Reading a Nanobody Interface on a Phage Repressor, One Mutation at a Time

The target is a phage repressor from Gammaproteobacteria, and the chain used here may be only one domain of it. Repressors of this kind keep phage genes switched off.

Target sequence: MYRVEVLDVSASAGTGHIQGSDVIDVIHAIEYNSDQALTLFGGRTSSGVKVINVRGDSMASTIEAGDLIFVDVNVNEFDGDGIYVFGFDGKVYVKRLQMIPDQLLVISDNPKYREWNITKENEHRFYVYGKVLISQSQSFKRHG

The binder is a nanobody, a single antibody domain that usually grips its target with three loops, CDR1, CDR2 and CDR3, held up by a framework.

Starting design: EVQLVESGGGLVQAGGSLRLSCVASGITIENAPLAWYRQPPGNERDWVATIRKTNVKYADSVKGRFTVSRDNAKNTLYLQMNSLEPEDTATYYCWDMKRIIWGQGTLVTVSS

A model of the two together, with the target as the first chain:
């Protein structure tokens, strides 16, 4: 049995809860049988994979609002181009990161959002929580 | 269980000094990536300073006037504020960047 727990990004006790974050805590855990977990997550241990729902549309149409993302939380710094969960100024983002000389581009796959960057001038405000492995679209049909 | 609690705010005259404390419980702050932010009345939160291990970075508006330090024995982050100006009036918050934990804030009012 393989249990994927929620990525804990909620403000716990302070008055500074995080508005405008790209994630929302809807579920607490998902359990998989061993064969399915191997297919989805490779040989990663269950403690190294977290799940959370995406809020907002900044990564559409790659990742839609409400989708699940599964995050490798053993990645705590830039580890190649890809989609990441990271913090900046107390907000949690889900964005594509791309390294170019002397800066890290922060890219929303939805073109109505402007890209920005992480540089030596602002990197002290930036923290990587993990790299997105897979996303899962959610569509519900009621049968009754 | 995990908490950050700020204290040391108050009313101070322009040119004066205050020392803010942020006491952590449920976690050890040694080597933690911590930051100070402030929220002026009616405005968004502004970054003040970040400490990563021993490396400290400051916002341009506070460089030379504010100093961050950490006391691992007391599990406490400090913000020493000197040469205070009315523009420094704000509620000051400490923040644990890795765990996304904010303190509840301490109000600093600088009168002219």

Residues are numbered sequentially along each chain, not by an antibody scheme. The structures and the outcomes below are all computed, not measured, so real binding could turn out differently.

In the starting model, CDR2 lies over the target's helical stretch Glu123 to Arg125. Binder Thr50 packs on His124 and hydrogen-bonds to its backbone, Lys57 also rests on His124, and Arg52 hydrogen-bonds to the backbone of Phe126. Framework Trp47 covers His124 and Arg125. In CDR1, Pro33 sits against the target's Tyr127. CDR3 reaches across to strands and loops: Trp95 lies on Asp89 and Gly90, Met97 on Arg125, Lys98 on Tyr127, and Ile100 on Val9, Ile18 and Tyr129. The backbone of Met97 also hydrogen-bonds to Tyr129. Framework Tyr37 bonds to Asp89, and Trp102 packs on Gly90. Each trial below changes the template, meaning the best design so far.

1. Ile101 sits near the end of CDR3. What happens with the mutation Ile101 to His? The new design is predicted to bind more weakly, so the template stays as it was. Ile101 has no steady contact with the target to lose, and the model does not place His101 with confidence. The contacts therefore don't explain the drop. One possibility is that a polar ring suits this spot less well than a greasy side chain.

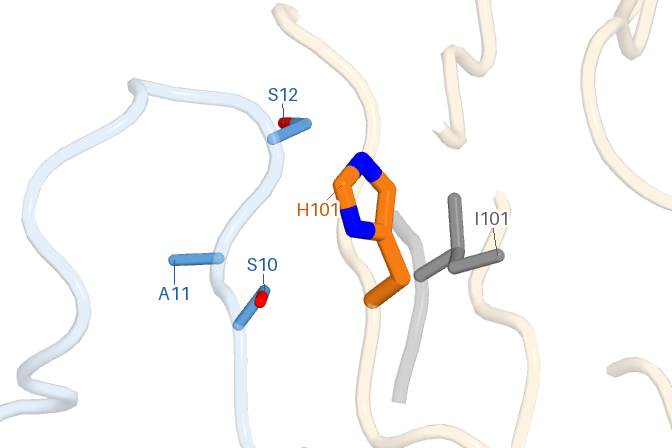
Ile101 to His, with the old side chain in gray, the new one in orange and target residues Ser10, Ala11 and Ser12 in blue. These views use one predicted model apiece and draw its polar contacts as dashes; a bond that most other predictions lack is treated as absent in the text.

2. Lys98 is in the middle of CDR3. How does the template respond to the mutation Lys98 to Pro? The modelled interaction gets stronger, and this design becomes the new template. Lys98 lies against the target's Tyr127, and Pro98 keeps that contact, while neighboring Met97 gives up its packing on Arg125. The list of contacts alone would not forecast a gain. A likely reason is that a compact, uncharged ring suits the aromatic face of Tyr127 better than a charged chain does.

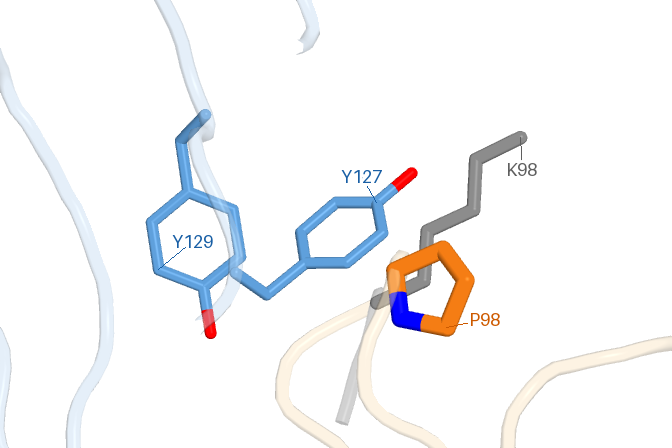
Lys98 to Pro, beside target residues Tyr127 and Tyr129.

3. Now two mutations come together: Thr50 to Val in CDR2 and Ile100 to Glu in CDR3. Where does the pair take the design? It is predicted to destabilize the complex badly, and the template is kept. Before the change, Thr50 packs on His124 and hydrogen-bonds to its backbone, while Ile100 nestles among Val9, Val92 and Tyr129. Neither replacement gets a reliable position in the model. Putting a negative charge among greasy target residues is a plausible cause, but this trial alone cannot divide the blame between the two.

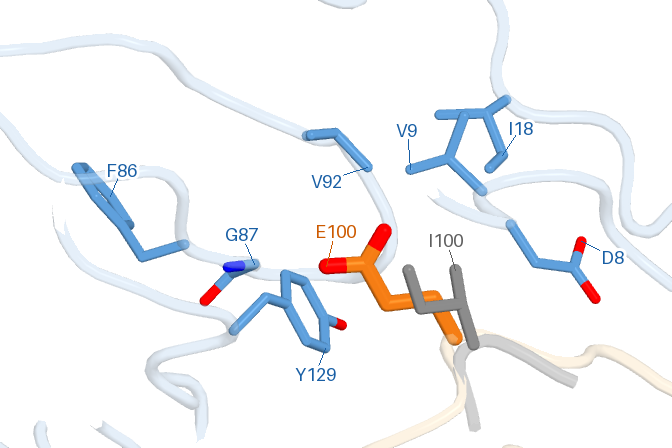
Ile100 to Glu, with the variant laid onto the earlier design's pose, near target residues Asp8, Val9, Ile18, Phe86, Gly87, Val92 and Tyr129.

4. Arg52 extends from CDR2. Would the shorter, uncharged side chain of the mutation Arg52 to Asn serve as well? This variant is predicted to bind more weakly, and the template does not change. In the template, the side chain of Arg52 hydrogen-bonds to the backbone of Glu123 and Phe126. Asn52 makes no lasting contact with the target. Asn can form hydrogen bonds too, so the likely trouble is length: it is probably too short to reach.

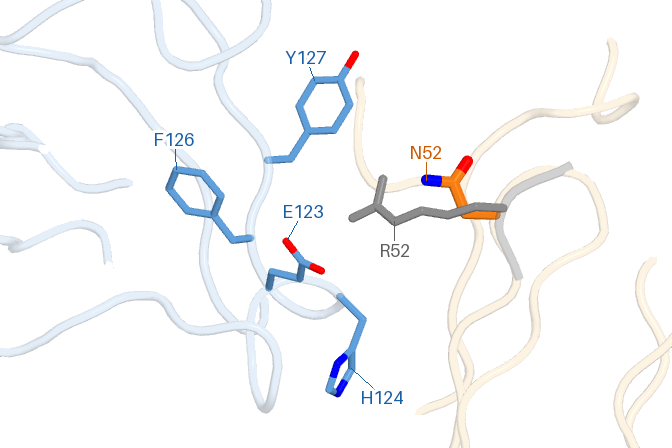
Arg52 to Asn, near target residues Glu123, His124, Phe126 and Tyr127.

5. Thr50 is a small side chain facing the target's helix. What does the mutation Thr50 to Leu do? The computed binding becomes far weaker, and the template stands. Thr50 had both packing on His124 and a hydrogen bond to that residue's backbone. Leu50 cannot be placed with confidence, so its contacts are unknown. Leu is bulkier than Thr, and a crowded spot over His124 would fit the result.

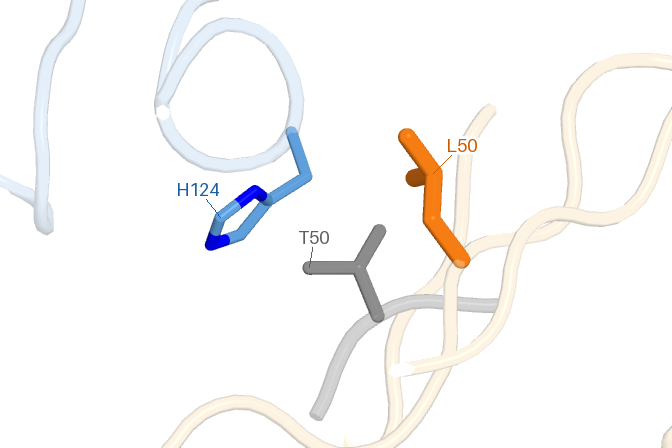
Thr50 to Leu, beside target residue His124.

6. Met97 sits at the heart of CDR3. Is one greasy side chain as good as another here, as in the mutation Met97 to Ile? By the prediction, no: the complex is strongly destabilized, and the template remains. Met97 packs on Tyr127, and its backbone hydrogen-bonds to Tyr129. With Ile97 the model settles on no dependable arrangement. Both side chains are nonpolar, so the difference probably lies in shape, with stubby, branched Ile replacing a long, unbranched chain.

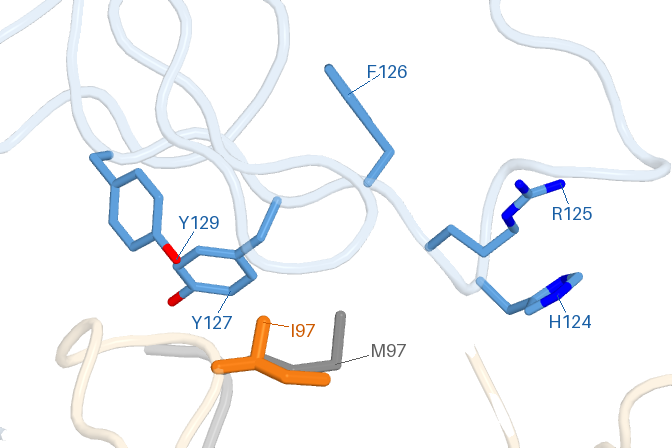
Met97 to Ile, near target residues His124, Arg125, Phe126, Tyr127 and Tyr129.

7. Trp95 opens CDR3 with a broad aromatic surface. What follows from the mutation Trp95 to Gln? The design is expected to bind less tightly than the template, which is therefore retained. Trp95 covers Asp89 and Gly90. Gln95 leaves both and only grazes Tyr129, while Arg52 loses its bond to the backbone of Glu123. A smaller, polar side chain probably cannot replace the surface that the Trp ring covered.

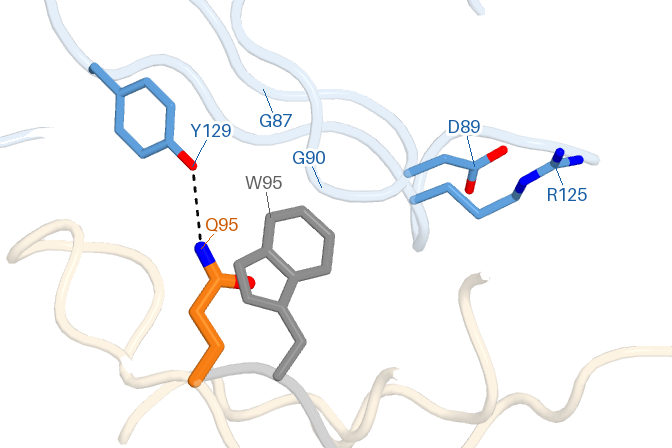
Trp95 to Gln, near target residues Gly87, Asp89, Gly90, Arg125 and Tyr129.

8. Pro33 is the CDR1 residue at the interface. What does trimming it do, through the mutation Pro33 to Ala? The modelled interaction gets weaker, and the template carries on unchanged. Pro33 rests on the target's Tyr127, whereas Ala33 scarcely reaches it. Arg52's bond to the Glu123 backbone disappears as well. The simplest reading is size: Ala offers less nonpolar surface to the Tyr ring.

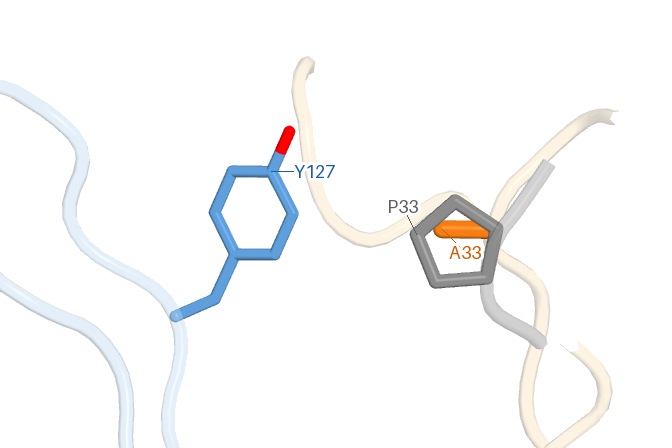
Pro33 to Ala, beside target residue Tyr127.

9. Lys57 lies toward the far end of CDR2. How does the mutation Lys57 to Thr fare? It is predicted to bind more weakly than the template, which holds its place. Lys57 packs on His124 and hydrogen-bonds to the backbone of Lys120. Thr57 still packs on His124, but the bond to Lys120 is gone. That lost bond may account for the drop, since Thr is much the shorter side chain.

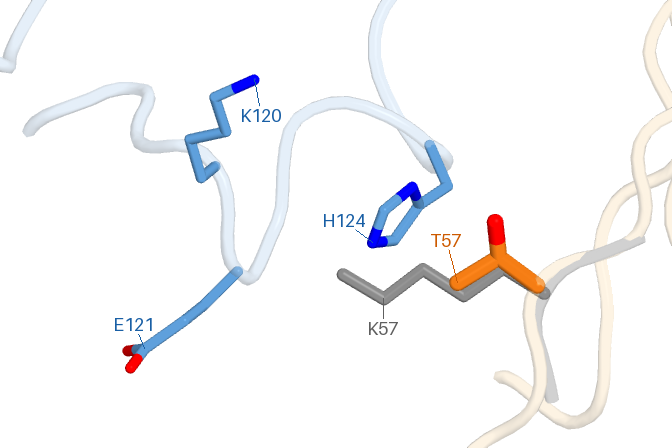
Lys57 to Thr, near target residues Lys120, Glu121 and His124.

10. Back to position 97 in CDR3. Leu is close to Met in size and greasiness, so what does the mutation Met97 to Leu do? It is predicted to weaken binding severely, and the template is not replaced. Met97's packing on Tyr127 and its backbone bond to Tyr129 are again the contacts at stake, and the model finds no convincing placement for Leu97. As with Ile, the side chain is nonpolar but branched, which suggests that shape matters here as well as greasiness.

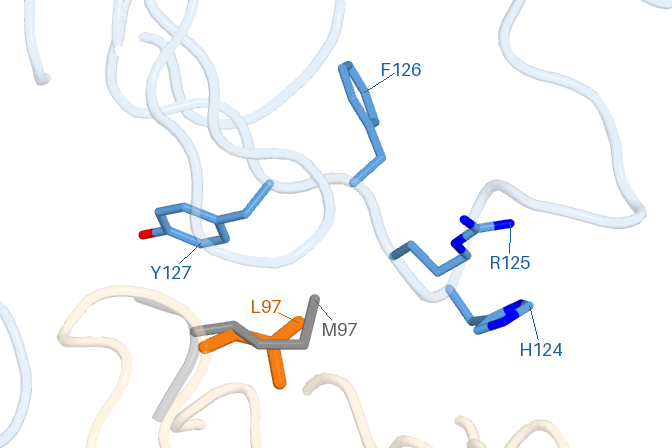
Met97 to Leu, near target residues His124, Arg125, Phe126 and Tyr127.

11. Thr50 returns, this time with an acidic replacement of similar size. What is the effect of the mutation Thr50 to Asp? The complex is predicted to be greatly destabilized, so the template persists. Thr50's packing on His124 and its bond to the His124 backbone can no longer be counted on, because Asp50 has no reliable position. Size changes little, so the new negative charge is the likelier culprit.

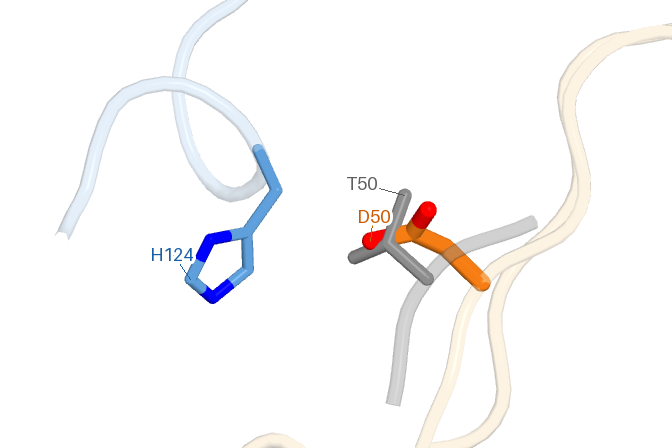
Thr50 to Asp, beside target residue His124.

12. Position 50 once more, with the mutation Thr50 to Val made alone. What does the model say? Predicted binding is about the same, and the template is kept. Val50 still packs on His124 but loses the hydrogen bond to its backbone. Nearby, Arg52 moves its bond from the backbone of Glu123 to that of His124, and Met97 shifts its packing from Tyr127 to Arg125. Val is close to Thr in size, which may be why it is tolerated. This also sheds light on trial 3: with Val50 nearly neutral, most of that large loss probably belongs to Glu100.

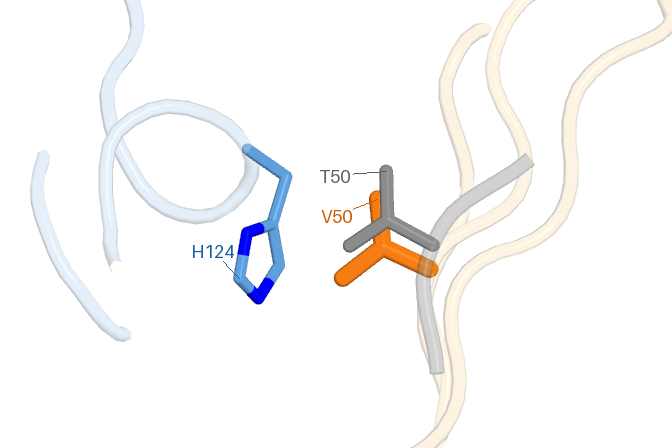
Thr50 to Val, beside target residue His124.

13. Ile100 sits late in CDR3, among greasy target residues. What happens with a long, positively charged side chain, in the mutation Ile100 to Arg? The design is predicted to bind more tightly, and it becomes the new template. Ile100 packs on Val9, Val92 and Tyr129. Arg100 keeps Tyr129 and adds a side-chain hydrogen bond to the backbone of Asp8. There are costs: Trp95 loses Asp89, and Trp102 loses Gly90. The new bond, along with a positive charge near acidic Asp8, plausibly outweighs them.

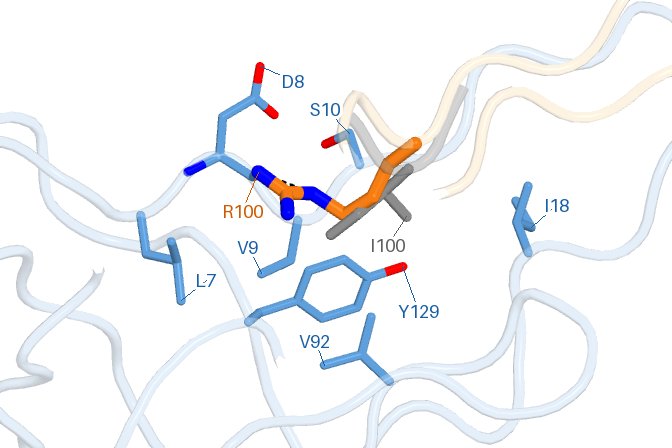
Ile100 to Arg, near target residues Leu7, Asp8, Val9, Ser10, Ile18, Val92 and Tyr129.

14. Trp95 now packs on Gly90 alone. What does the mutation Trp95 to Lys bring? Much weaker binding, according to the prediction, and the template stays in place. Lys95 has no trustworthy position in the model. Acidic Asp89 is close by, so a positive charge might look attractive on paper. Losing the broad aromatic surface probably matters more, which agrees with the weaker result for Gln.

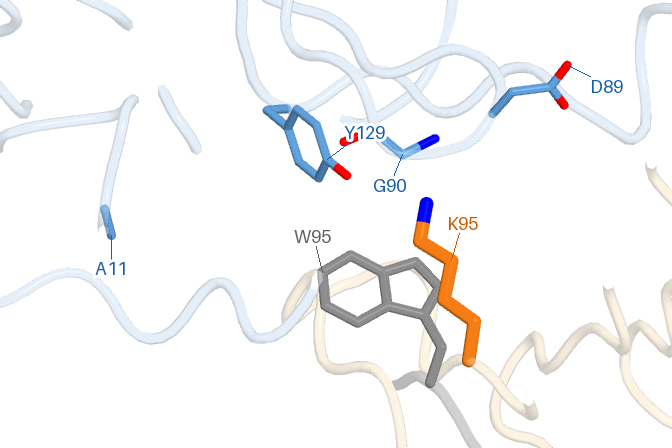
Trp95 to Lys, near target residues Ala11, Asp89, Gly90 and Tyr129.

15. Two mutations arrive together: Lys57 to Ala in CDR2 and Met97 to Phe in CDR3. How does the pair do? The modelled interaction gets stronger, and the double mutant becomes the new template. Ala57 still packs on His124 but gives up Lys57's bond to the Lys120 backbone. Phe97 keeps everything Met97 had: packing on Arg125 and Tyr127, and the backbone bond to Tyr129. Arg100 gains a backbone-to-backbone hydrogen bond with Ser12. Phe's aromatic surface may help against Tyr127, but no trial separates the two changes, so the credit stays shared.

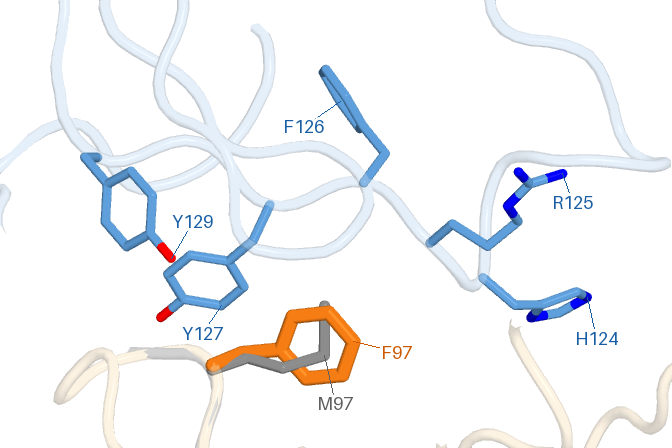
Met97 to Phe, near target residues His124, Arg125, Phe126, Tyr127 and Tyr129.

16. Does position 100 still matter in this improved setting? The mutation Arg100 to Ile tests it. The complex is predicted to become far less stable, and the template is unchanged. Ile100 packs on Val9, Val92 and Tyr129, and Trp102 regains Gly90, while Tyr37 bonds to the Asp89 backbone. Gone are Arg100's side-chain bond to the Asp8 backbone and the backbone bonds that Arg100 and Trp102 each made with Ser12. Greasy packing apparently doesn't make up for these polar links.

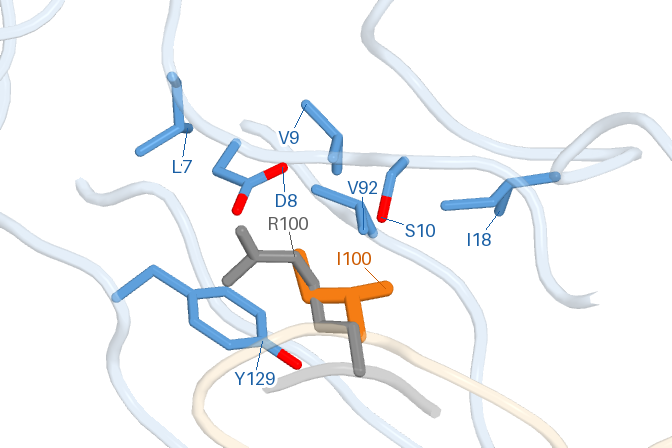
Arg100 to Ile, near target residues Leu7, Asp8, Val9, Ser10, Ile18, Val92 and Tyr129.

The best design is therefore the one from trial 15, which carries Lys57 to Ala, Met97 to Phe, Lys98 to Pro and Ile100 to Arg. It is predicted to bind much more tightly than the starting design.

Final design: EVQLVESGGGLVQAGGSLRLSCVASGITIENAPLAWYRQPPGNERDWVATIRKTNVAYADSVKGRFTVSRDNAKNTLYLQMNSLEPEDTATYYCWDFPRRIWGQGTLVTVSS

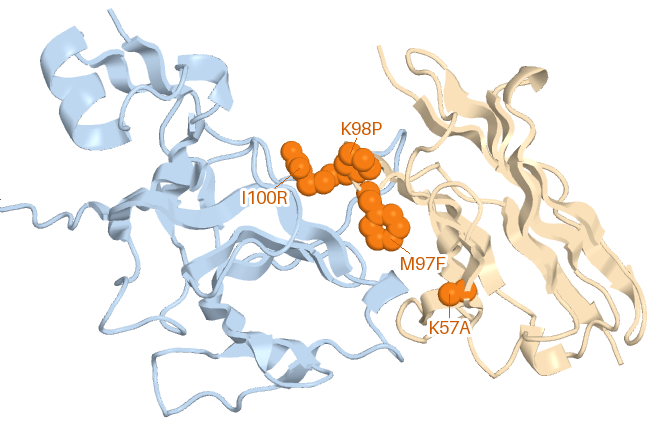
The whole final complex, with the target in pale blue, the binder in pale orange and the side chains that differ from the start as orange spheres.

What does this target want from a binder? Over His124, the predictions favor a small, uncharged side chain at position 50: Thr and Val come out about equal, while bulkier Leu and acidic Asp do badly. At 52, they favor Arg, long enough to bond to the backbone of Glu123 and Phe126. Position 57 is less settled. Thr alone is weaker than Lys, yet Ala appears in the best design, where Phe97 arrived with it.

Around Tyr127, the predictions favor Pro at both 33 and 98. Position 97 calls for a nonpolar side chain of the right shape: Met serves, Phe does well alongside Ala57, and branched Ile and Leu are best avoided. At 95, a broad aromatic Trp is preferred over Gln and, by a wider margin, over Lys.

Near Asp8, position 100 favors a long, positive Arg over Ile, and acidic Glu looks like a poor choice. At 101, Ile is preferred to His, for reasons the contacts leave open. Tyr37, Trp47 and Trp102 also touch the target but were never varied, so their importance remains untested. The broader lesson is to match size, shape and charge to each patch, since greasiness or one extra hydrogen bond does not settle the outcome by itself.